Designing a minibinder against an alphaproteobacterial aldolase

This site on an aldolase from Alphaproteobacteria mixes greasy side chains with charges of both signs, spread over helices and a loop. A binder has to cover the nonpolar surface while accommodating the charged groups beside it. Every structure and every change in binding described here is a computer prediction, not a measurement.

Target sequence: MSFDDRKKASEKKFEMDQQSMFKIEARASKLIGAWAAEKMGLEGDAIAEYAKEVVVANLDEPGYDDVKRKLMGDFSEYEVSVSEHEIDHMIIKFVEMATEQVLQDTKG

Starting binder, 81 residues: MSELARRLEELLERNSDNRAFMPAAAALYRRLARRHGLPPPPPPPPEEEALLESLADYLANAPNPEAPLEAFETLADILND

Here is the predicted structure of the unmutated complex.
Amino acid sequence: MSFDDRKKASEKKFEMDQQSMFKIEARASKLIGAWAAEKMGLEGDAIAEYAKEVVVANLDEPGYDDVKRKLMGDFSEYEVSVSEHEIDHMIIKFVEMATEQVLQDTKG
Amino acid sequence: MSELARRLEELLERNSDNRAFMPAAAALYRRLARRHGLPPPPPPPPEEEALLESLADYLANAPNPEAPLEAFETLADILND
């Protein structure tokens, strides 16, 4: 395997990872939103509606800065005692769960 | 080209009852447009027809329209799940 062959394989893997990032980010944001809704005491259909709002918040920019900002604001409004550090931890956890779910869906 | 427009139209019609879908589709379009250097759509308009036209124009002019259409279909699946 030549050096050029490794470079091409790495570039193709990077493109695949970028196509997967949107799916993972959207799925993670939905999971994060459901968790946050339960922390705020929302019930029933309100949980799903809030999770969709978190997905929409994530779509504007890559990454989770908009999601974290939304959660911190909403938690403050609902007087939820969850720190920024705990939000960061939960984001990592749900991204791992979302990654596994996306991979299971593609295997179908 | 008319096949892609048809798939987009069916996707939007099937998701018209999901209030989150149109704002999410507009946000995803803006994200994809920035990535590919296309003109961004206006902010989410009060009229969804302008957004539909912008999405259709985006797909008709995209160099690889299958990938963005798949992204919109995936978005619909996530929002309906």

The binder meets the target mainly through helices 2 and 4. Edits always refer to the binder. Each design is built on and compared with the current lead, and its edits are kept only if it takes the lead.

Q: What does A56R+A71H+L75I do to the starting binder?

A: It ranks higher and becomes the current lead. On helix 4, Ile75 keeps leucine's contact with target Leu59 and adds target Phe22, which His71 touches as alanine did. Position 56, on helix 3, stays clear of the target. Binder Arg31 also gains a hydrogen bond to the backbone of target Leu59. Fuller nonpolar packing may help, though no edit is isolated.

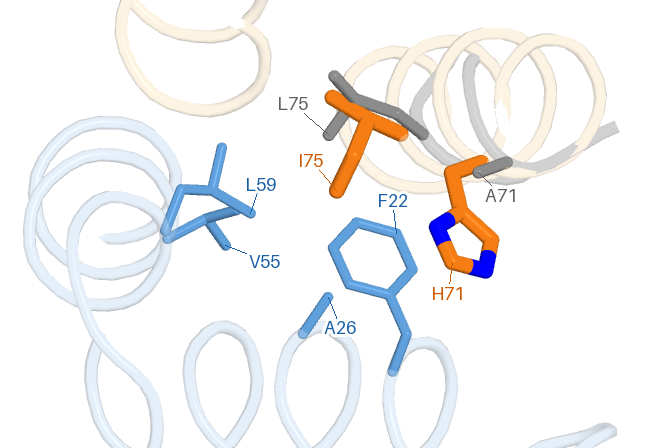
L75I and A71H near target Phe22, Val55 and Leu59, with old side chains gray, new ones orange and target residues blue. Each close-up shows one of several predicted models, with close polar atoms joined by dashes; the text follows the consensus of the predictions, so the two can differ.

Q: How does A24S+R30K, on helix 2, fare?

A: Computed binding drops sharply, and the model cannot place the binder reliably. In the current lead, Ala24 grazes target Val56 and Leu59, and Arg30 forms a salt bridge with target Asp60. Lysine keeps the charge, so its different shape, or serine's hydroxyl beside nonpolar groups, may be the trouble.

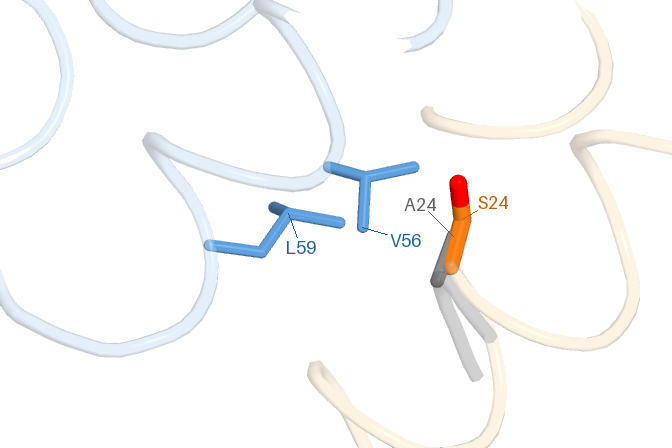
A24S beside target Val56 and Leu59.

Q: What is expected of R30E+I78L?

A: It is expected to hurt. Glu30 loses the salt bridge to target Asp60, plausibly because like charges repel. Leu78, on helix 4, keeps target Ala26 and the backbone hydrogen bond to target Lys30 but stops packing against that lysine. The binder also loses contacts with target Val55 and Leu59.

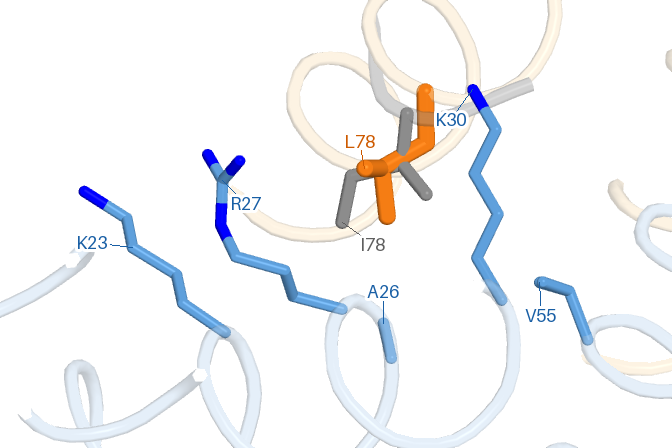
I78L near target Ala26, Arg27 and Lys30.

Q: What happens with L79K+D81E, at the binder's C-terminal end?

A: The design ranks far lower, and its placement is uncertain. Leu79 had rested against target Lys52 and Val55, while Asp81 only brushed target Arg27 and Lys30. Putting a positive charge beside a lysine and a valine seems the likelier problem.

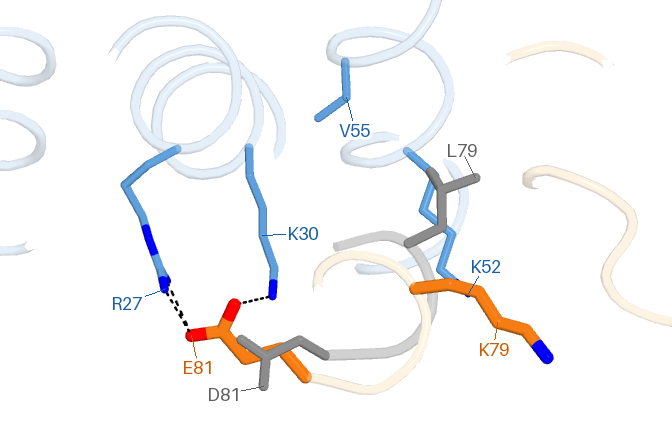
L79K and D81E with target Arg27, Lys30, Lys52 and Val55.

Q: Where does L28R+R30L+I75T rank?

A: It falls far below the current lead, with no dependable binding geometry. Leu28 and Ile75 both lay against target Phe22, and Arg30 paired with target Asp60. Making the nonpolar partners polar and the charged partner nonpolar probably mismatches both regions.

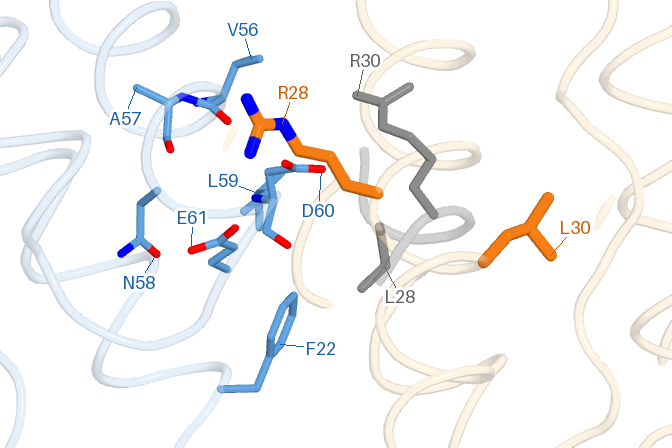
L28R and R30L laid onto the earlier design's pose, near target Phe22, Leu59 and Asp60.

Q: How does A27M+I78L compare?

A: Computed binding goes down. Met27, on helix 2, keeps alanine's contact with target Asp60 but loses target Leu59. Leu78 adds target Arg27 to isoleucine's contacts, and the binder picks up others at target Phe22 and Glu15. The contacts do not readily explain the decline.

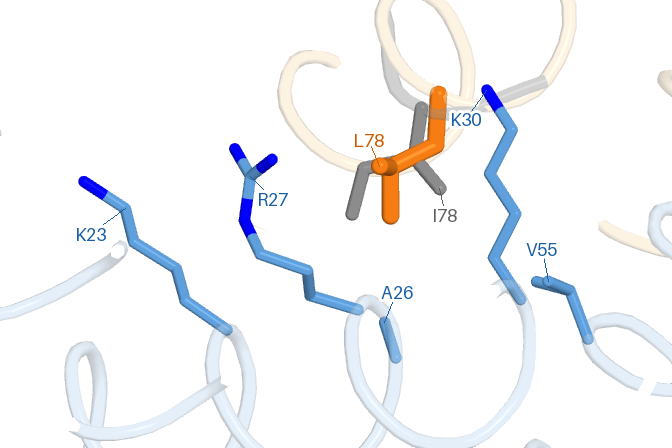
I78L among target Ala26, Arg27 and Lys30.

Q: What comes of A27L+L28I+R31N, all on helix 2?

A: The ranking is about level, so the current lead stays. Leu27 keeps target Leu59 and Asp60, and Ile28 touches target Leu59 as well as Phe22. Asn31 retains the hydrogen bond to the backbone of target Leu59 but gives up arginine's salt bridge to target Glu25 and its packing on Asp60 and Pro62. Gains and losses may cancel.

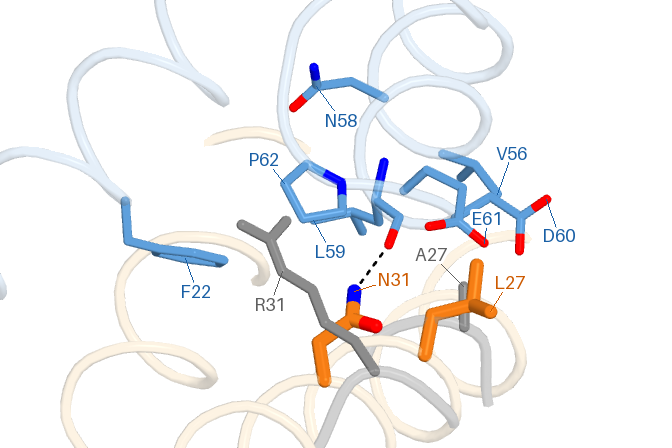
R31N and A27L near target Phe22, Leu59, Asp60 and Pro62.

Q: What does R31H+R34W+T74W do?

A: It ranks lower, and the model is unsure where it sits. Arg31 and the loop residue Arg34 had formed salt bridges with target Glu25 and Asp60 respectively, while Thr74 lay against target Phe22 and Lys23. Lost positive charge or tryptophan's bulk could each contribute.

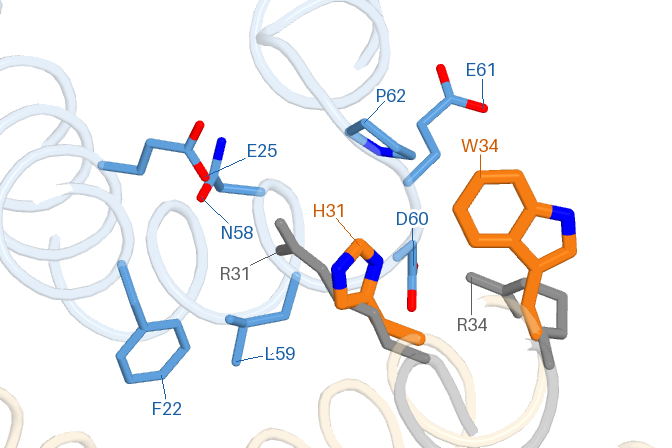
R31H and R34W near target Glu25, Asp60 and Pro62.

Q: How does Y58L+T74I fare?

A: Computed binding goes up, making this the current lead. Ile74, on helix 4, meets target Phe22 and Lys23 just as threonine did, and binder Arg31 now reaches target Phe22 too. Isoleucine keeps threonine's branching without its hydroxyl, which may suit the aromatic ring. Position 58, on helix 3, has no lasting target contact before or after, but could act through the fold.

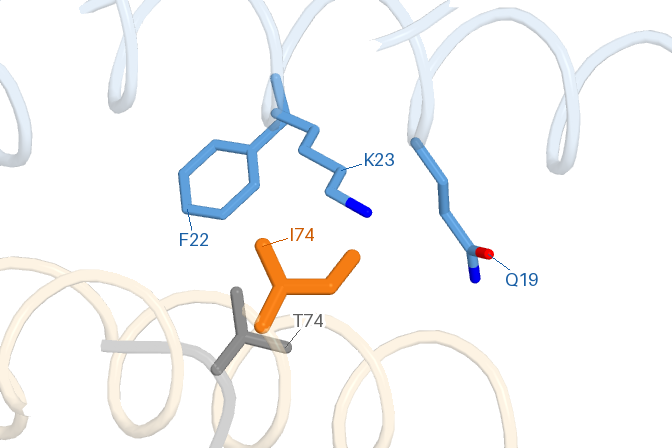
T74I beside target Gln19, Phe22 and Lys23.

Q: What is predicted for A27Y+I78L?

A: The pair is expected to hurt. Tyr27 trades target Leu59 and Asp60 for Val56, while Leu78 spreads onto target Arg27 and Val55. Every design with Leu78 has ranked lower, which suggests a poor fit, although it always comes with another edit.

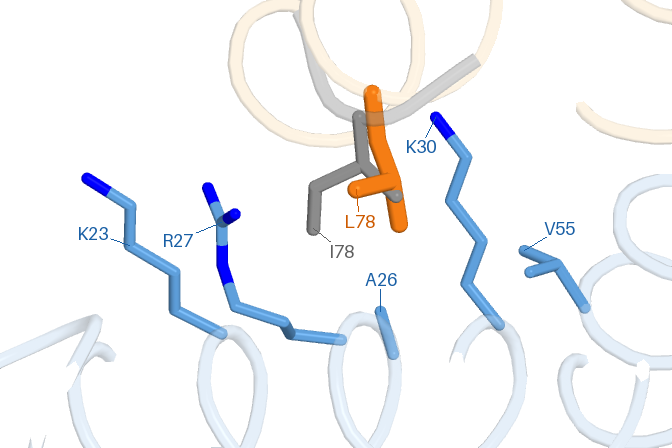
I78L with target Ala26, Arg27, Lys30 and Val55.

Q: Where does R30H+L79K+D81W land?

A: It ranks much lower. His30 reduces the salt bridge with target Asp60 to a hydrogen bond. Trp81 lies on target Ala26 and Lys30 in place of aspartate's salt bridge with target Arg27. Lys79 loses hold of target Lys52 and Val55, adding to the suspicion that lysine is unsuitable here.

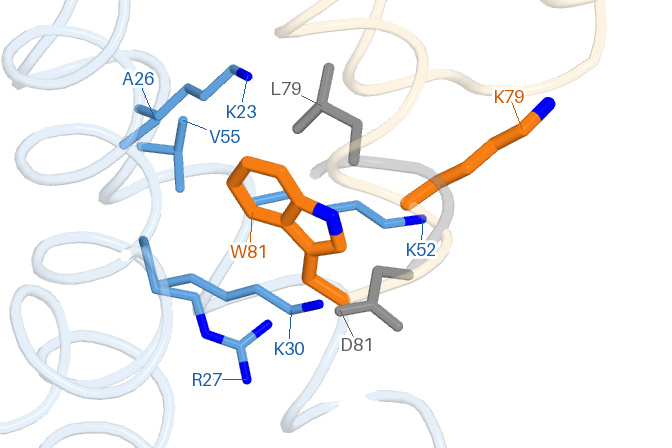
D81W and L79K near target Ala26, Lys30, Lys52 and Val55.

Q: What follows from A67S+I78M, on helix 4?

A: Computed binding declines. Neither residue at position 67 engages the target steadily. Met78 keeps isoleucine's contacts and adds target Arg27, but binder Asp81 loses its salt bridge to that arginine. As with leucine, more nonpolar contact here does not appear to pay.

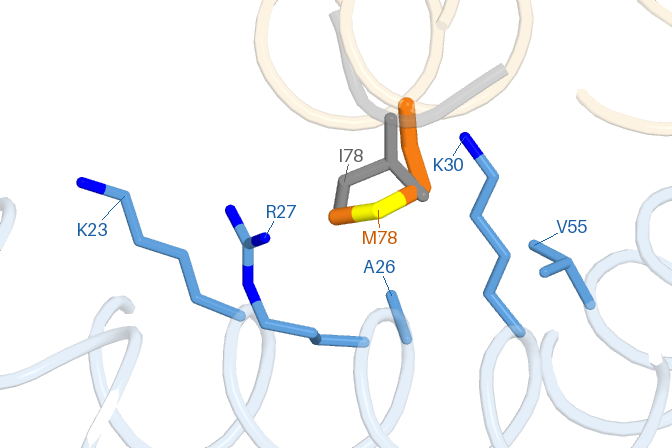
I78M near target Ala26, Arg27 and Lys30.

Q: How does R31N+D81N rank?

A: It ranks lower. Asn31 hydrogen-bonds to the backbone of target Leu59 but loses arginine's reach to target Phe22, Glu25, Asp60 and Pro62. Asn81 swaps the salt bridge with target Arg27 for a backbone hydrogen bond to target Lys30. The earlier tie with R31N may have depended on its companion edits.

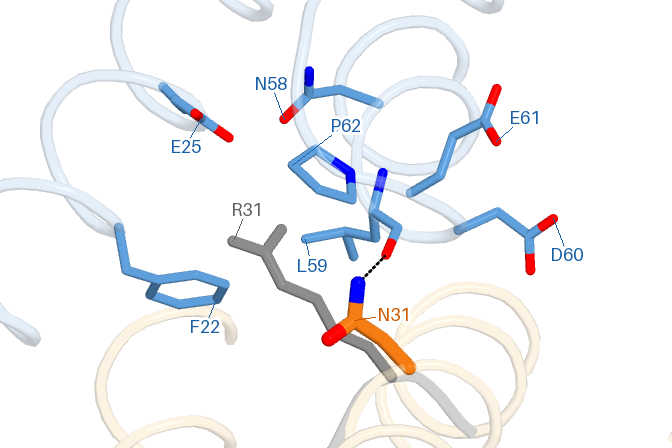
R31N near target Phe22, Glu25, Leu59 and Pro62.

Q: What is the effect of N18D+R31I+R35Y?

A: Computed binding falls steeply. The loop residue Asp18 turns a faint contact with target Lys52 into a salt bridge. However, Ile31 only skims target Phe22 and Leu59, Tyr35 loses arginine's light touch on target Gln18, and binder Arg34 no longer pairs with target Asp60. Losing the salt bridges to target Glu25 and Asp60 probably outweighs the gain.

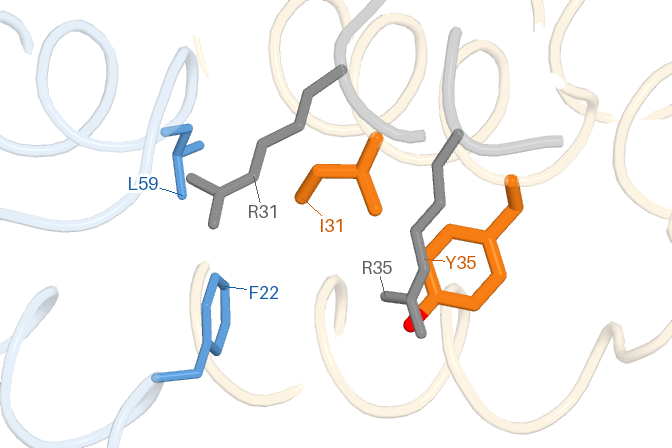
R31I and R35Y, with the old binder laid onto the new pose, near target Phe22 and Leu59.

Q: How does P23E+A27R, on helix 2, perform?

A: It is expected to help and takes over as the current lead. Binder Glu23 packs against target Val56, which proline hardly reached. Binder Arg27 leaves target Leu59, lies along Val56 and forms a salt bridge with Asp60, while binder Arg34 lets go of that aspartate. Unlike methionine, leucine or tyrosine, arginine offers both a carbon chain and a complementary charge, which may explain the gain. Removing proline could also steady the helix.

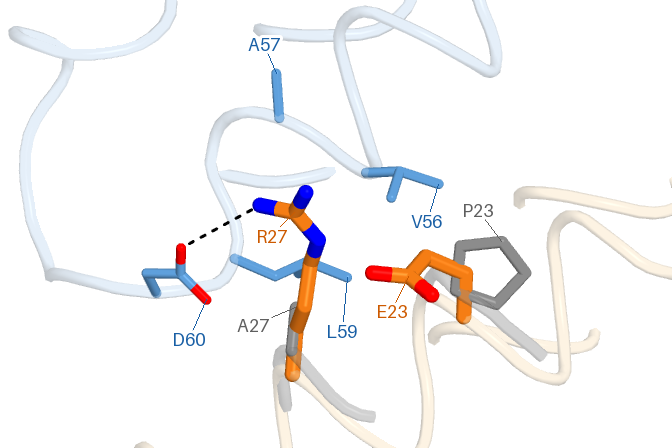
A27R and P23E beside target Val56, Leu59 and Asp60.

Q: What does M22L+I78E+D81N do?

A: It ranks higher and is the new current lead. Glu78 keeps target Ala26 and the backbone hydrogen bond to target Lys30, and adds salt bridges to target Arg27 and Lys30, which leucine and methionine cannot make. That pairing is the likeliest reason, since binder position 22 stays off the target and position 81 remains marginal. Binder Arg34 also gains a salt bridge to target Glu61, while binder Arg30 loses its own to target Asp60.

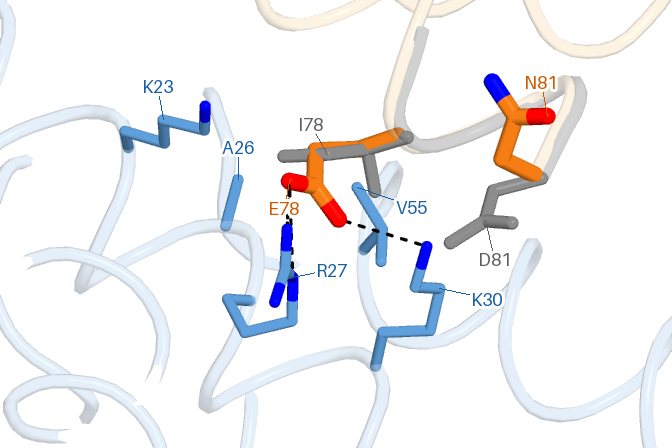
I78E and D81N near target Ala26, Arg27 and Lys30.

Q: What results from A20V+L52F+L55I?

A: Computed binding is essentially unchanged, so these edits are not kept. Val20, on helix 2, packs against target Lys52, which alanine only grazed. Binder positions 52 and 55, on helix 3, stay away from the target, so the interface changes little.

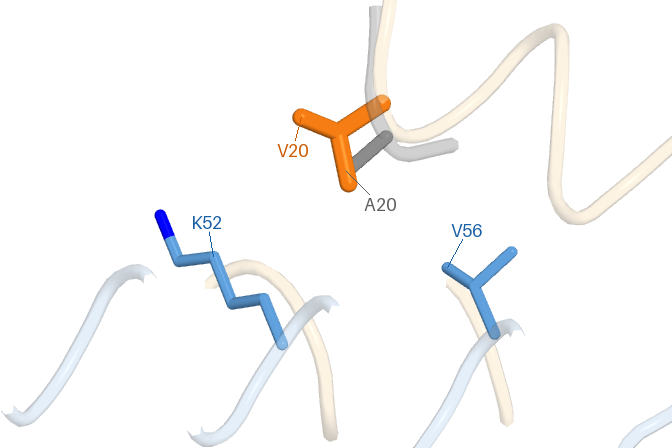
A20V beside target Lys52 and Val56.

The best design carries M22L+P23E+A27R+A56R+Y58L+A71H+T74I+L75I+I78E+D81N. It ranks far higher than the start, and its interface is predicted with confidence.

Final sequence: MSELARRLEELLERNSDNRAFLEAAARLYRRLARRHGLPPPPPPPPEEEALLESLRDLLANAPNPEAPLEHFEIIADELNN

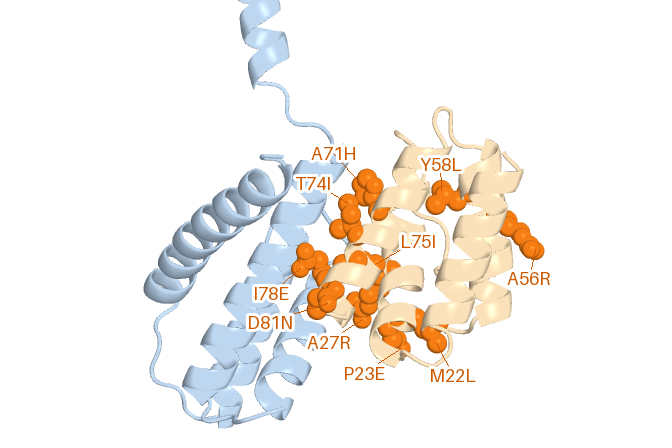
The final complex, with the target pale blue, the binder pale orange and side chains that differ from the start as orange spheres.

The predictions favor a nonpolar center with matched charges on either side. Binder Leu28, His71, Ile74 and Ile75 surround target Phe22, with Ile75 also reaching target Val55 and Leu59, and binder Leu79 covers target Lys52 and Val55. The target's acidic side favors long, positive side chains: binder Arg27 for target Asp60, Arg31 for target Glu25 and Arg34 for target Glu61, with binder Glu23 packing on target Val56 nearby. Its basic side, Arg27 and Lys30, favors glutamate at binder position 78.

The predictions argue against lysine at binder position 79, leucine or methionine at 78, polar replacements at 28 and 75, and giving up Arg31. Every design replacing binder Arg30 also ranks lower, even though its salt bridge is absent from the final interface. All edits came in groups, so these preferences for single positions remain inferences.